Single and paired replacements in a minibinder against a bacterial ASCH domain

A tryptophan in a surface loop, closely followed by glycine and proline, was the most distinctive residue of the site examined on this bacterial ASCH domain-containing protein. Other tryptophans and several acidic residues lay around it. All structures and binding outcomes reported here were computed, and none was measured.

Target sequence: MRALTIRQPWADAIAHGAKRVENRTWTTDYRGPLLIHAGAQWAEHVWGPSDGPDVRSAVLAVATLTDIHPSRRCCDPWGEWQPNVHHWVLTDVRTLARPVPATGRLSLWTPSDDLTEHINTILEDTP

Starting binder sequence: MSAAAFAARLIKRYPDNKRVTRRATIIGLRLDRIKDPEDRRRFVKAARKVLKEQGVEVSDSDFDQ

The loop tryptophan was target W47. The 65-residue starting minibinder had no reliably predicted position on the target. Each candidate was made from the working design, meaning the best design up to that point, and compared with it. All replacements were in the binder.

1. According to the prediction, the T21W candidate bound the target worse than the working design. The replacement put a bulky indole in place of a small polar side chain in the binder's second helix. Neither version was docked with confidence, so no contact could account for the decline. T21 was retained.

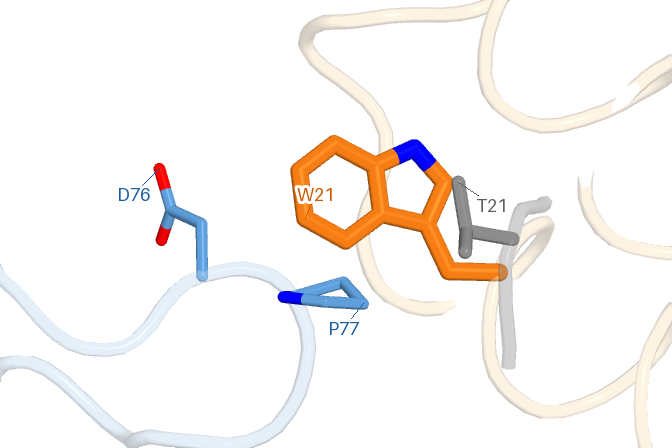
T21W near target D76 and P77, with the old side chain in gray, the new one in orange and target residues in blue. Dashes in these pictures mark polar contacts in a single prediction; a bond that most other predictions lack is treated as absent in the text.

2. I27M was a probable wash for binding. It exchanged a branched hydrophobic side chain in the second helix for a more flexible one. The binder's placement remained uncertain with either residue, and I27 stayed.

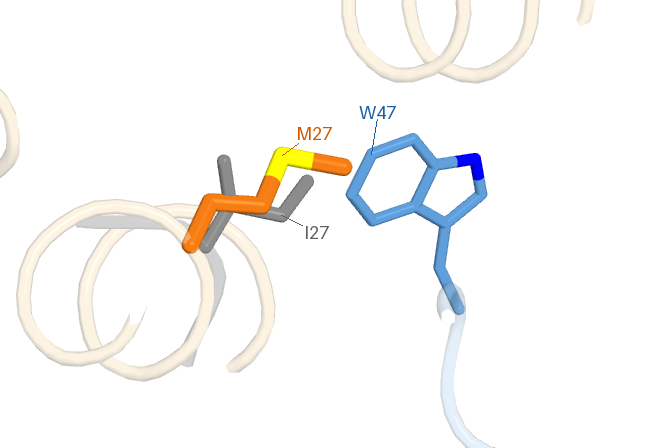
I27M shown with target W47.

3. The candidate carrying R22K and L29N was predicted to lower affinity. Both positions lay in the second helix, where the first replacement preserved a positive charge and the second made a hydrophobic position polar. With no dependable model of the complex, the loss could not be traced to either, and both were discarded.

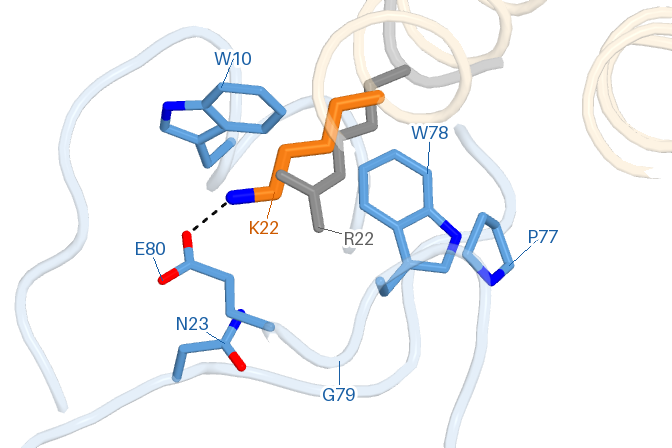
R22K shown with target W10, N23 and P77 to E80.

4. Introduced together, L29I and V50M tightened predicted binding, and the binder now docked with confidence. Binder I29, in the second helix, lay against target D12 and H16, while M50, in the third helix, rested on target W47. Methionine can mold itself to an aromatic face, and isoleucine offers a compact nonpolar surface to a histidine ring. Neither replacement was tested alone, so the credit could not be divided. The pair entered the working design.

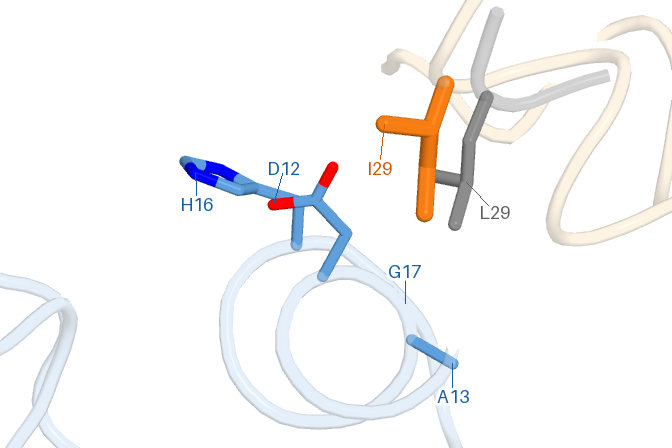
L29I shown with target D12, A13, H16 and G17.

5. The R30Y candidate was predicted to bind better than the working design. In the second helix, the arginine had lain against target W42 and G52 and hydrogen-bonded to the backbone of G52 and P53. The tyrosine gave up those bonds, packed against target P9, D12, W42, P53 and D54, and formed a hydrogen bond with D12. A ring that could sit among prolines while offering its hydroxyl to a carboxylate probably suited this partly nonpolar spot. Binder R23 lost contact with target W47, but Y30 was carried forward.

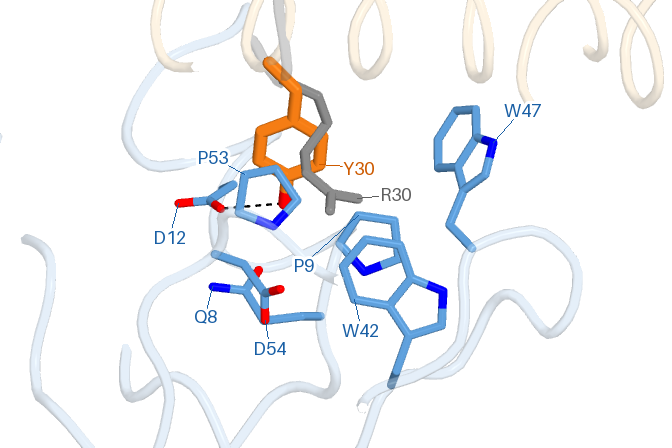
R30Y shown with target P9, D12, W42, W47, P53 and neighboring residues.

6. R33M was a probable impairment to binding. The arginine, also in the second helix, had formed a salt bridge with target D12 and had both touched P53 and hydrogen-bonded to its backbone. Methionine lay against target H16 and P53 but could make neither polar interaction. Elsewhere, binder K18 gained a backbone hydrogen bond to target G79 and binder I29 reached target G17, while binder Y30 lost target D54. The gains apparently did not make up for leaving D12 without its charged partner, and R33 was kept.

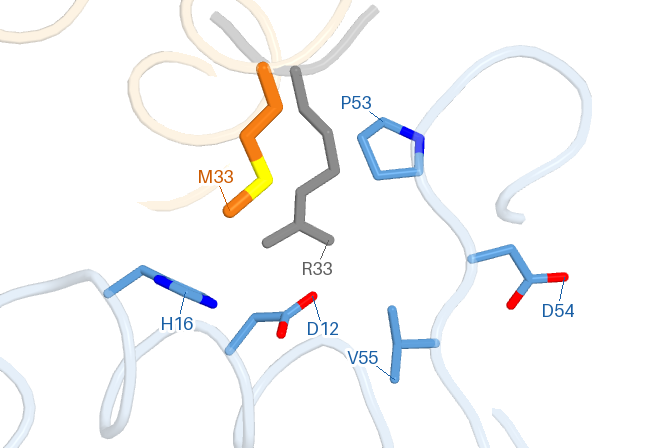
R33M shown with target D12, H16, P53, D54 and V55.

7. K18R was classed as affinity-enhancing in the prediction. The lysine, early in the second helix, had paired with target D76 and touched P77. Arginine preserved both interactions, added packing against target W81 and donated a hydrogen bond to the backbone of G79. Its flat guanidinium group, which carries several hydrogen-bond donors, probably served more of this loop at once than an amine could. Binder R22 lost contact with target W10. R18 joined the working design.

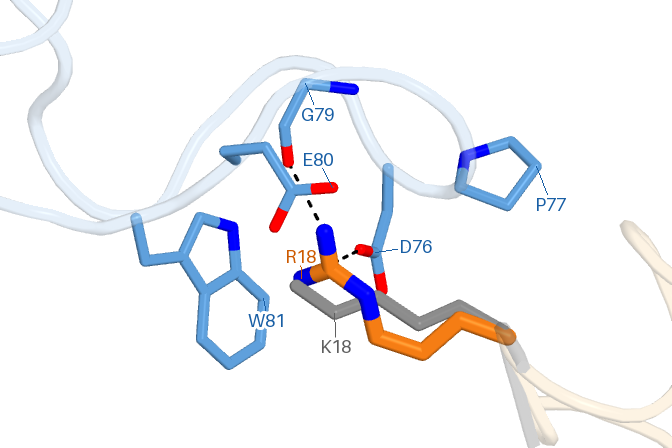
K18R shown with target D76, P77, G79, E80 and W81.

8. Built into the working design, R23L and M50V strengthened modelled binding. Binder R23, in the second helix, had made no consistent contact, and leucine only grazed target W10 and V46. The restored valine at position 50 touched target V46 as well as W47, so methionine was not required there. Binder R22 regained target W10, and binder I26 settled against target D12 and A13, while binder I29 lost target D12 and binder Y30 lost target W42 and D54. The benefit may have come from a reseating of the helix, although it could not be assigned to one replacement. Both were carried forward.

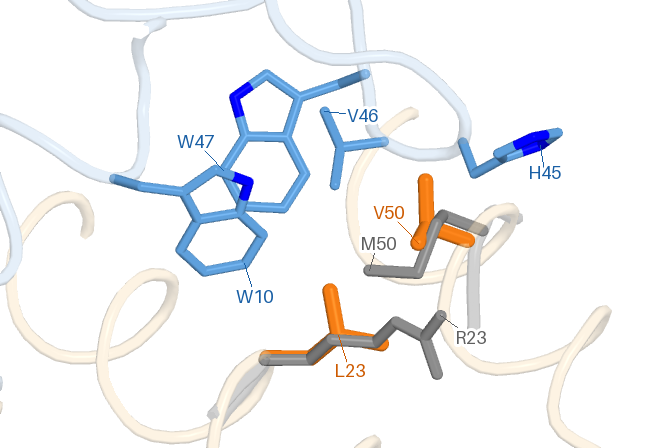
M50V and R23L shown with target W10, H45, V46 and W47, with the old binder laid onto the new pose.

9. In the prediction, the F43Y candidate bound worse than the working design. The phenylalanine, in the third helix, had packed against target W47 and D51. Tyrosine kept W47 but touched P49 in place of D51, and its hydroxyl found no hydrogen-bond partner on the target. The contacts that binder R22 and I26 had just gained disappeared, and those that I29 and Y30 had lost returned. The extra hydroxyl may therefore have nudged the binder back toward its earlier seating. F43 was retained.

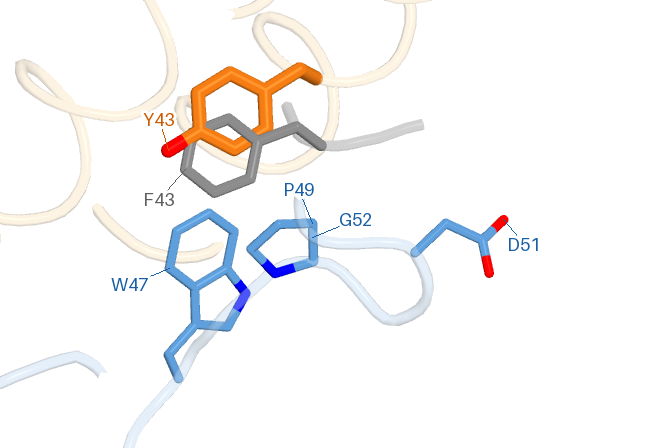
F43Y shown with target W47, P49, D51 and G52.

10. The pair I29L and F43V was a probable severe impairment. Leucine at position 29 touched the same target residues as isoleucine, H16 and G17. Valine at position 43 lost the ring's packing against target W47 and D51, leaving only a hydrogen bond between its backbone and that of D51. Binder R18, R22 and I26 also lost some packing. Removal of the aromatic ring was the likelier cause, but this candidate did not isolate it. Neither replacement was kept.

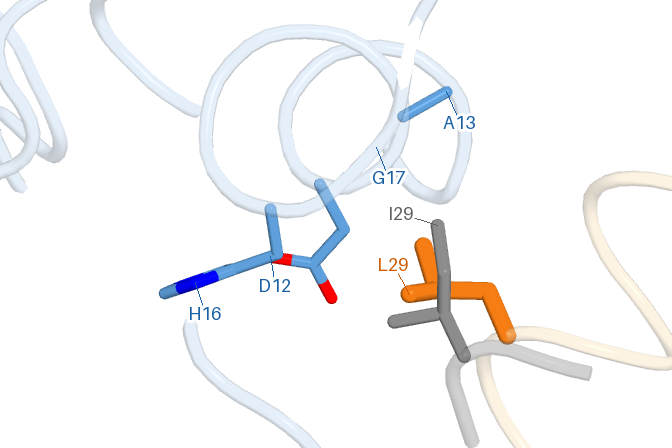
I29L shown with target D12, A13, H16 and G17.

11. I29V was predicted to preserve affinity. The shorter side chain still rested on target H16 but no longer reached G17. This suggested that the G17 contact contributed little and that a smaller branched hydrophobic residue could serve here. With no advantage shown, I29 remained.

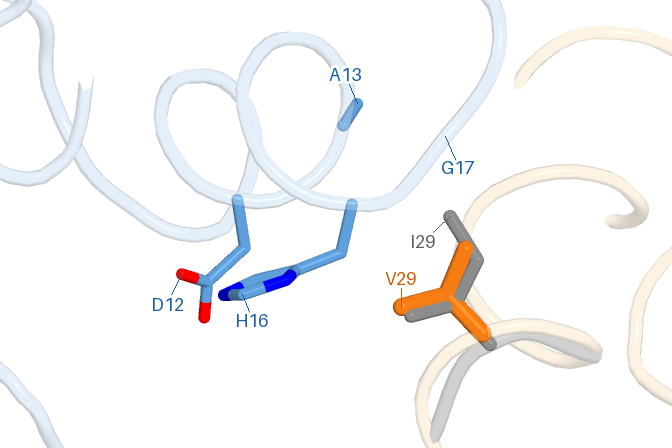
I29V shown with target D12, A13, H16 and G17.

12. Placed in the working design, I27R and Y30K greatly loosened predicted binding. Binder I27 had packed against target W47, and binder Y30 had touched target P9, D12, W47 and P53 while hydrogen-bonding to D12. With both replaced, the binder could no longer be placed reliably. Long, charged side chains were probably poor substitutes on this largely nonpolar patch, although their separate effects were unknown. The candidate was discarded.

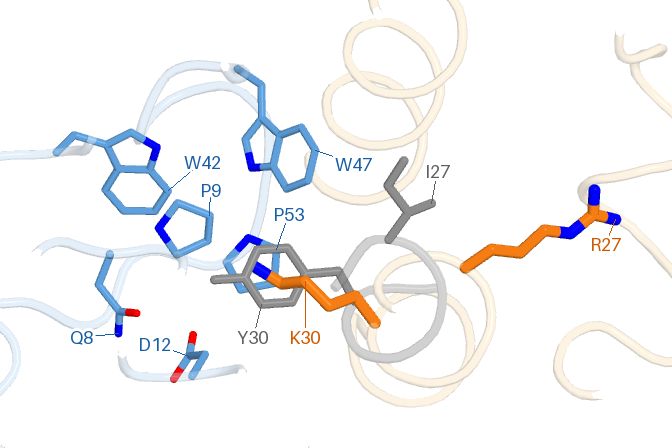
Y30K and I27R shown with target Q8, P9, D12, W42, W47 and P53, with the variant laid onto the earlier design's pose.

13. The candidate with R18D and R42H was computed to bind far worse than the working design. Aspartate at position 18 put a negative charge near target D76 where there had been a salt bridge. It kept P77 but lost W81 and the hydrogen bond to G79. In the third helix, histidine lost the hydrogen bond that binder R42 had made to the backbone of target S50 and found no lasting contact. Among other shifts, binder R22 lost its salt bridge with target E80. Charge repulsion plausibly contributed, but the two replacements were not separated, and both arginines stayed.

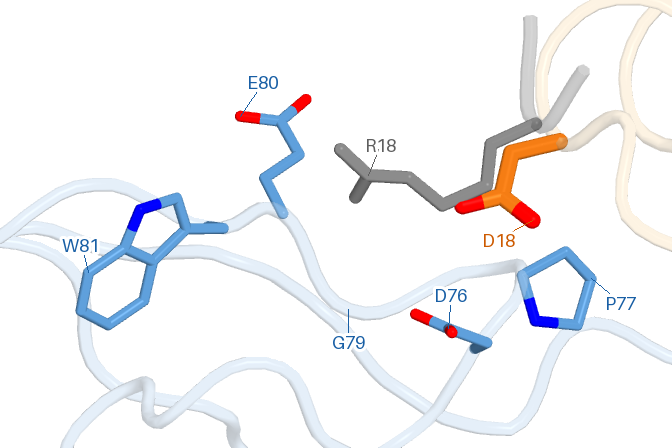
R18D shown with target D76, P77, G79, E80 and W81.

14. I34L was a probable wash in binding terms. In the loop after the binder's second helix, both isomers packed against target P53, suggesting that this contact tolerated a change in branching. Binder R33 lost its contact with target H16 at no evident cost. I34 was retained.

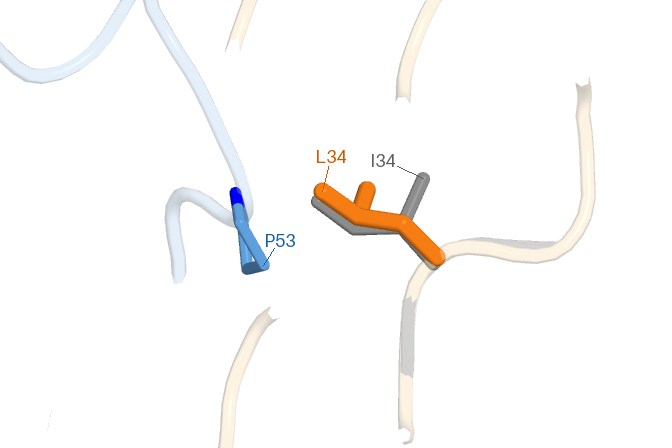
I34L shown with target P53.

15. R18T was predicted to lower affinity sharply. Threonine touched only target P77, giving up the arginine's interactions with D76, G79 and W81. Binder R22 again lost its salt bridge with target E80, and binder R33 lost target H16. Because this single, uncharged replacement was so costly, a large loss did not require repulsion. The position appeared to need reach and positive charge, and R18 was kept.

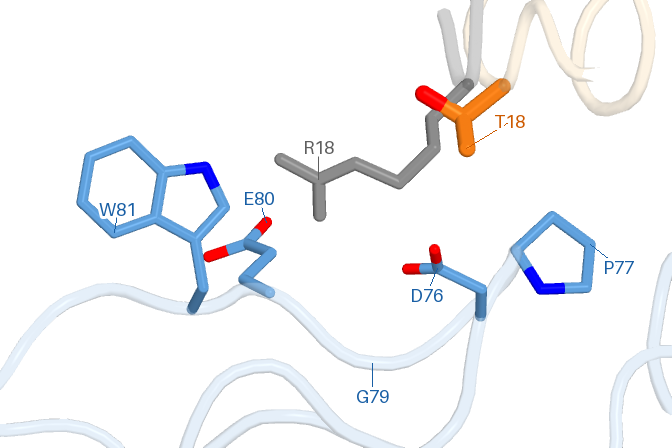
R18T shown with target D76, P77, G79, E80 and W81.

16. Engineered into the working design, A3V tightened predicted binding. Neither alanine nor valine, in the loop at the binder's N-terminus, made a persistent contact with the target. The only new contact was between binder M1 and target G17. The effect may have been indirect, and the contacts did not clearly explain it. V3 was carried forward.

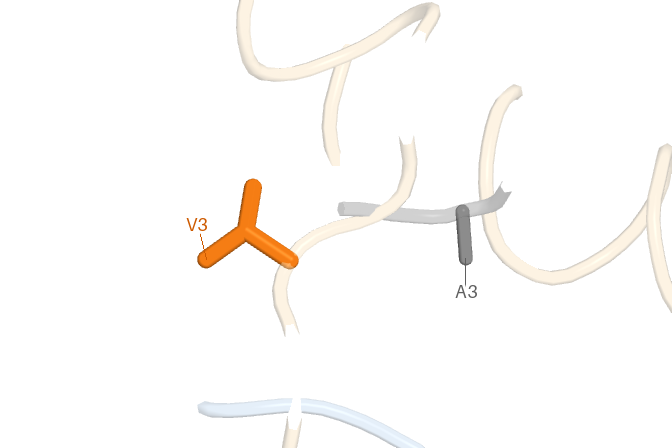
A3V with the old binder laid onto the new pose, and no target residue close enough to be drawn.

17. According to the prediction, the T21R candidate bound about as well as the working design. Threonine had packed against target P77, whereas arginine formed a salt bridge with target D76. Binder R18 gained a hydrogen bond to the P77 backbone, and binder R22 gained packing against that residue. Since R18 already paired with D76, another positive charge may have added too little to matter. T21 remained.

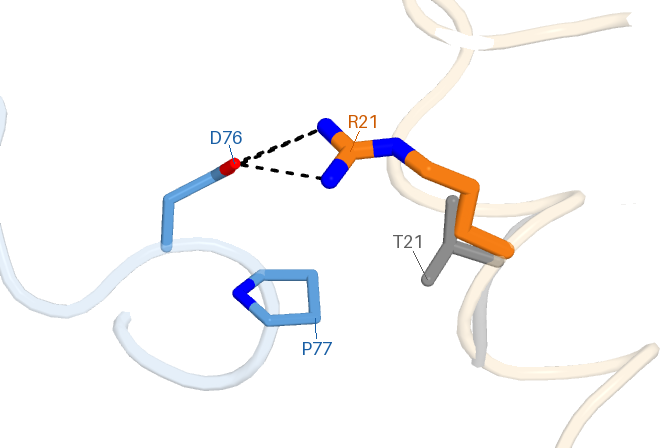
T21R shown with target D76 and P77.

The best design overall was candidate 16, which differed from the start by A3V, K18R, R23L, L29I and R30Y. It had a confidently modelled interface and was predicted to bind far better than the starting design.

Final binder sequence: MSVAAFAARLIKRYPDNRRVTRLATIIGIYLDRIKDPEDRRRFVKAARKVLKEQGVEVSDSDFDQ

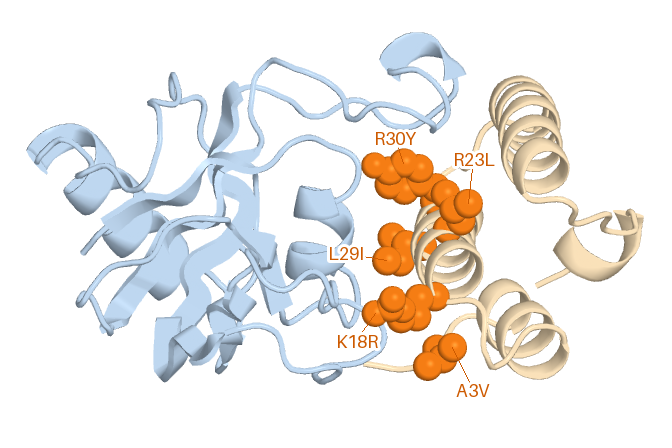
The final complex, with the target in pale blue, the binder in pale orange and the side chains that differ from the start as orange spheres.

For this target, the predictions favored a nonpolar center flanked by arginines, supplied mainly by the binder's second helix with support from the third. Binder I26, I27, F43 and V50 gathered around target W47, and phenylalanine was preferred to tyrosine at position 43. Position 30 favored tyrosine, which packed against target P9, W47 and P53 and hydrogen-bonded to D12. Binder positions 29 and 34, facing target H16 and P53 respectively, accepted modest changes among aliphatic side chains.

At the acidic flanks, the predictions favored arginine at binder position 18 for the target loop from D76 to W81, and at position 33 for target D12. Binder R22 also paired with target E80, though it was never varied alone. They disfavored short or acidic residues at position 18, loss of the charge at 33, charged residues at 27 and 30 together, and a small residue at 43 in the one pairing tried. An added salt bridge from position 21 brought no predicted benefit.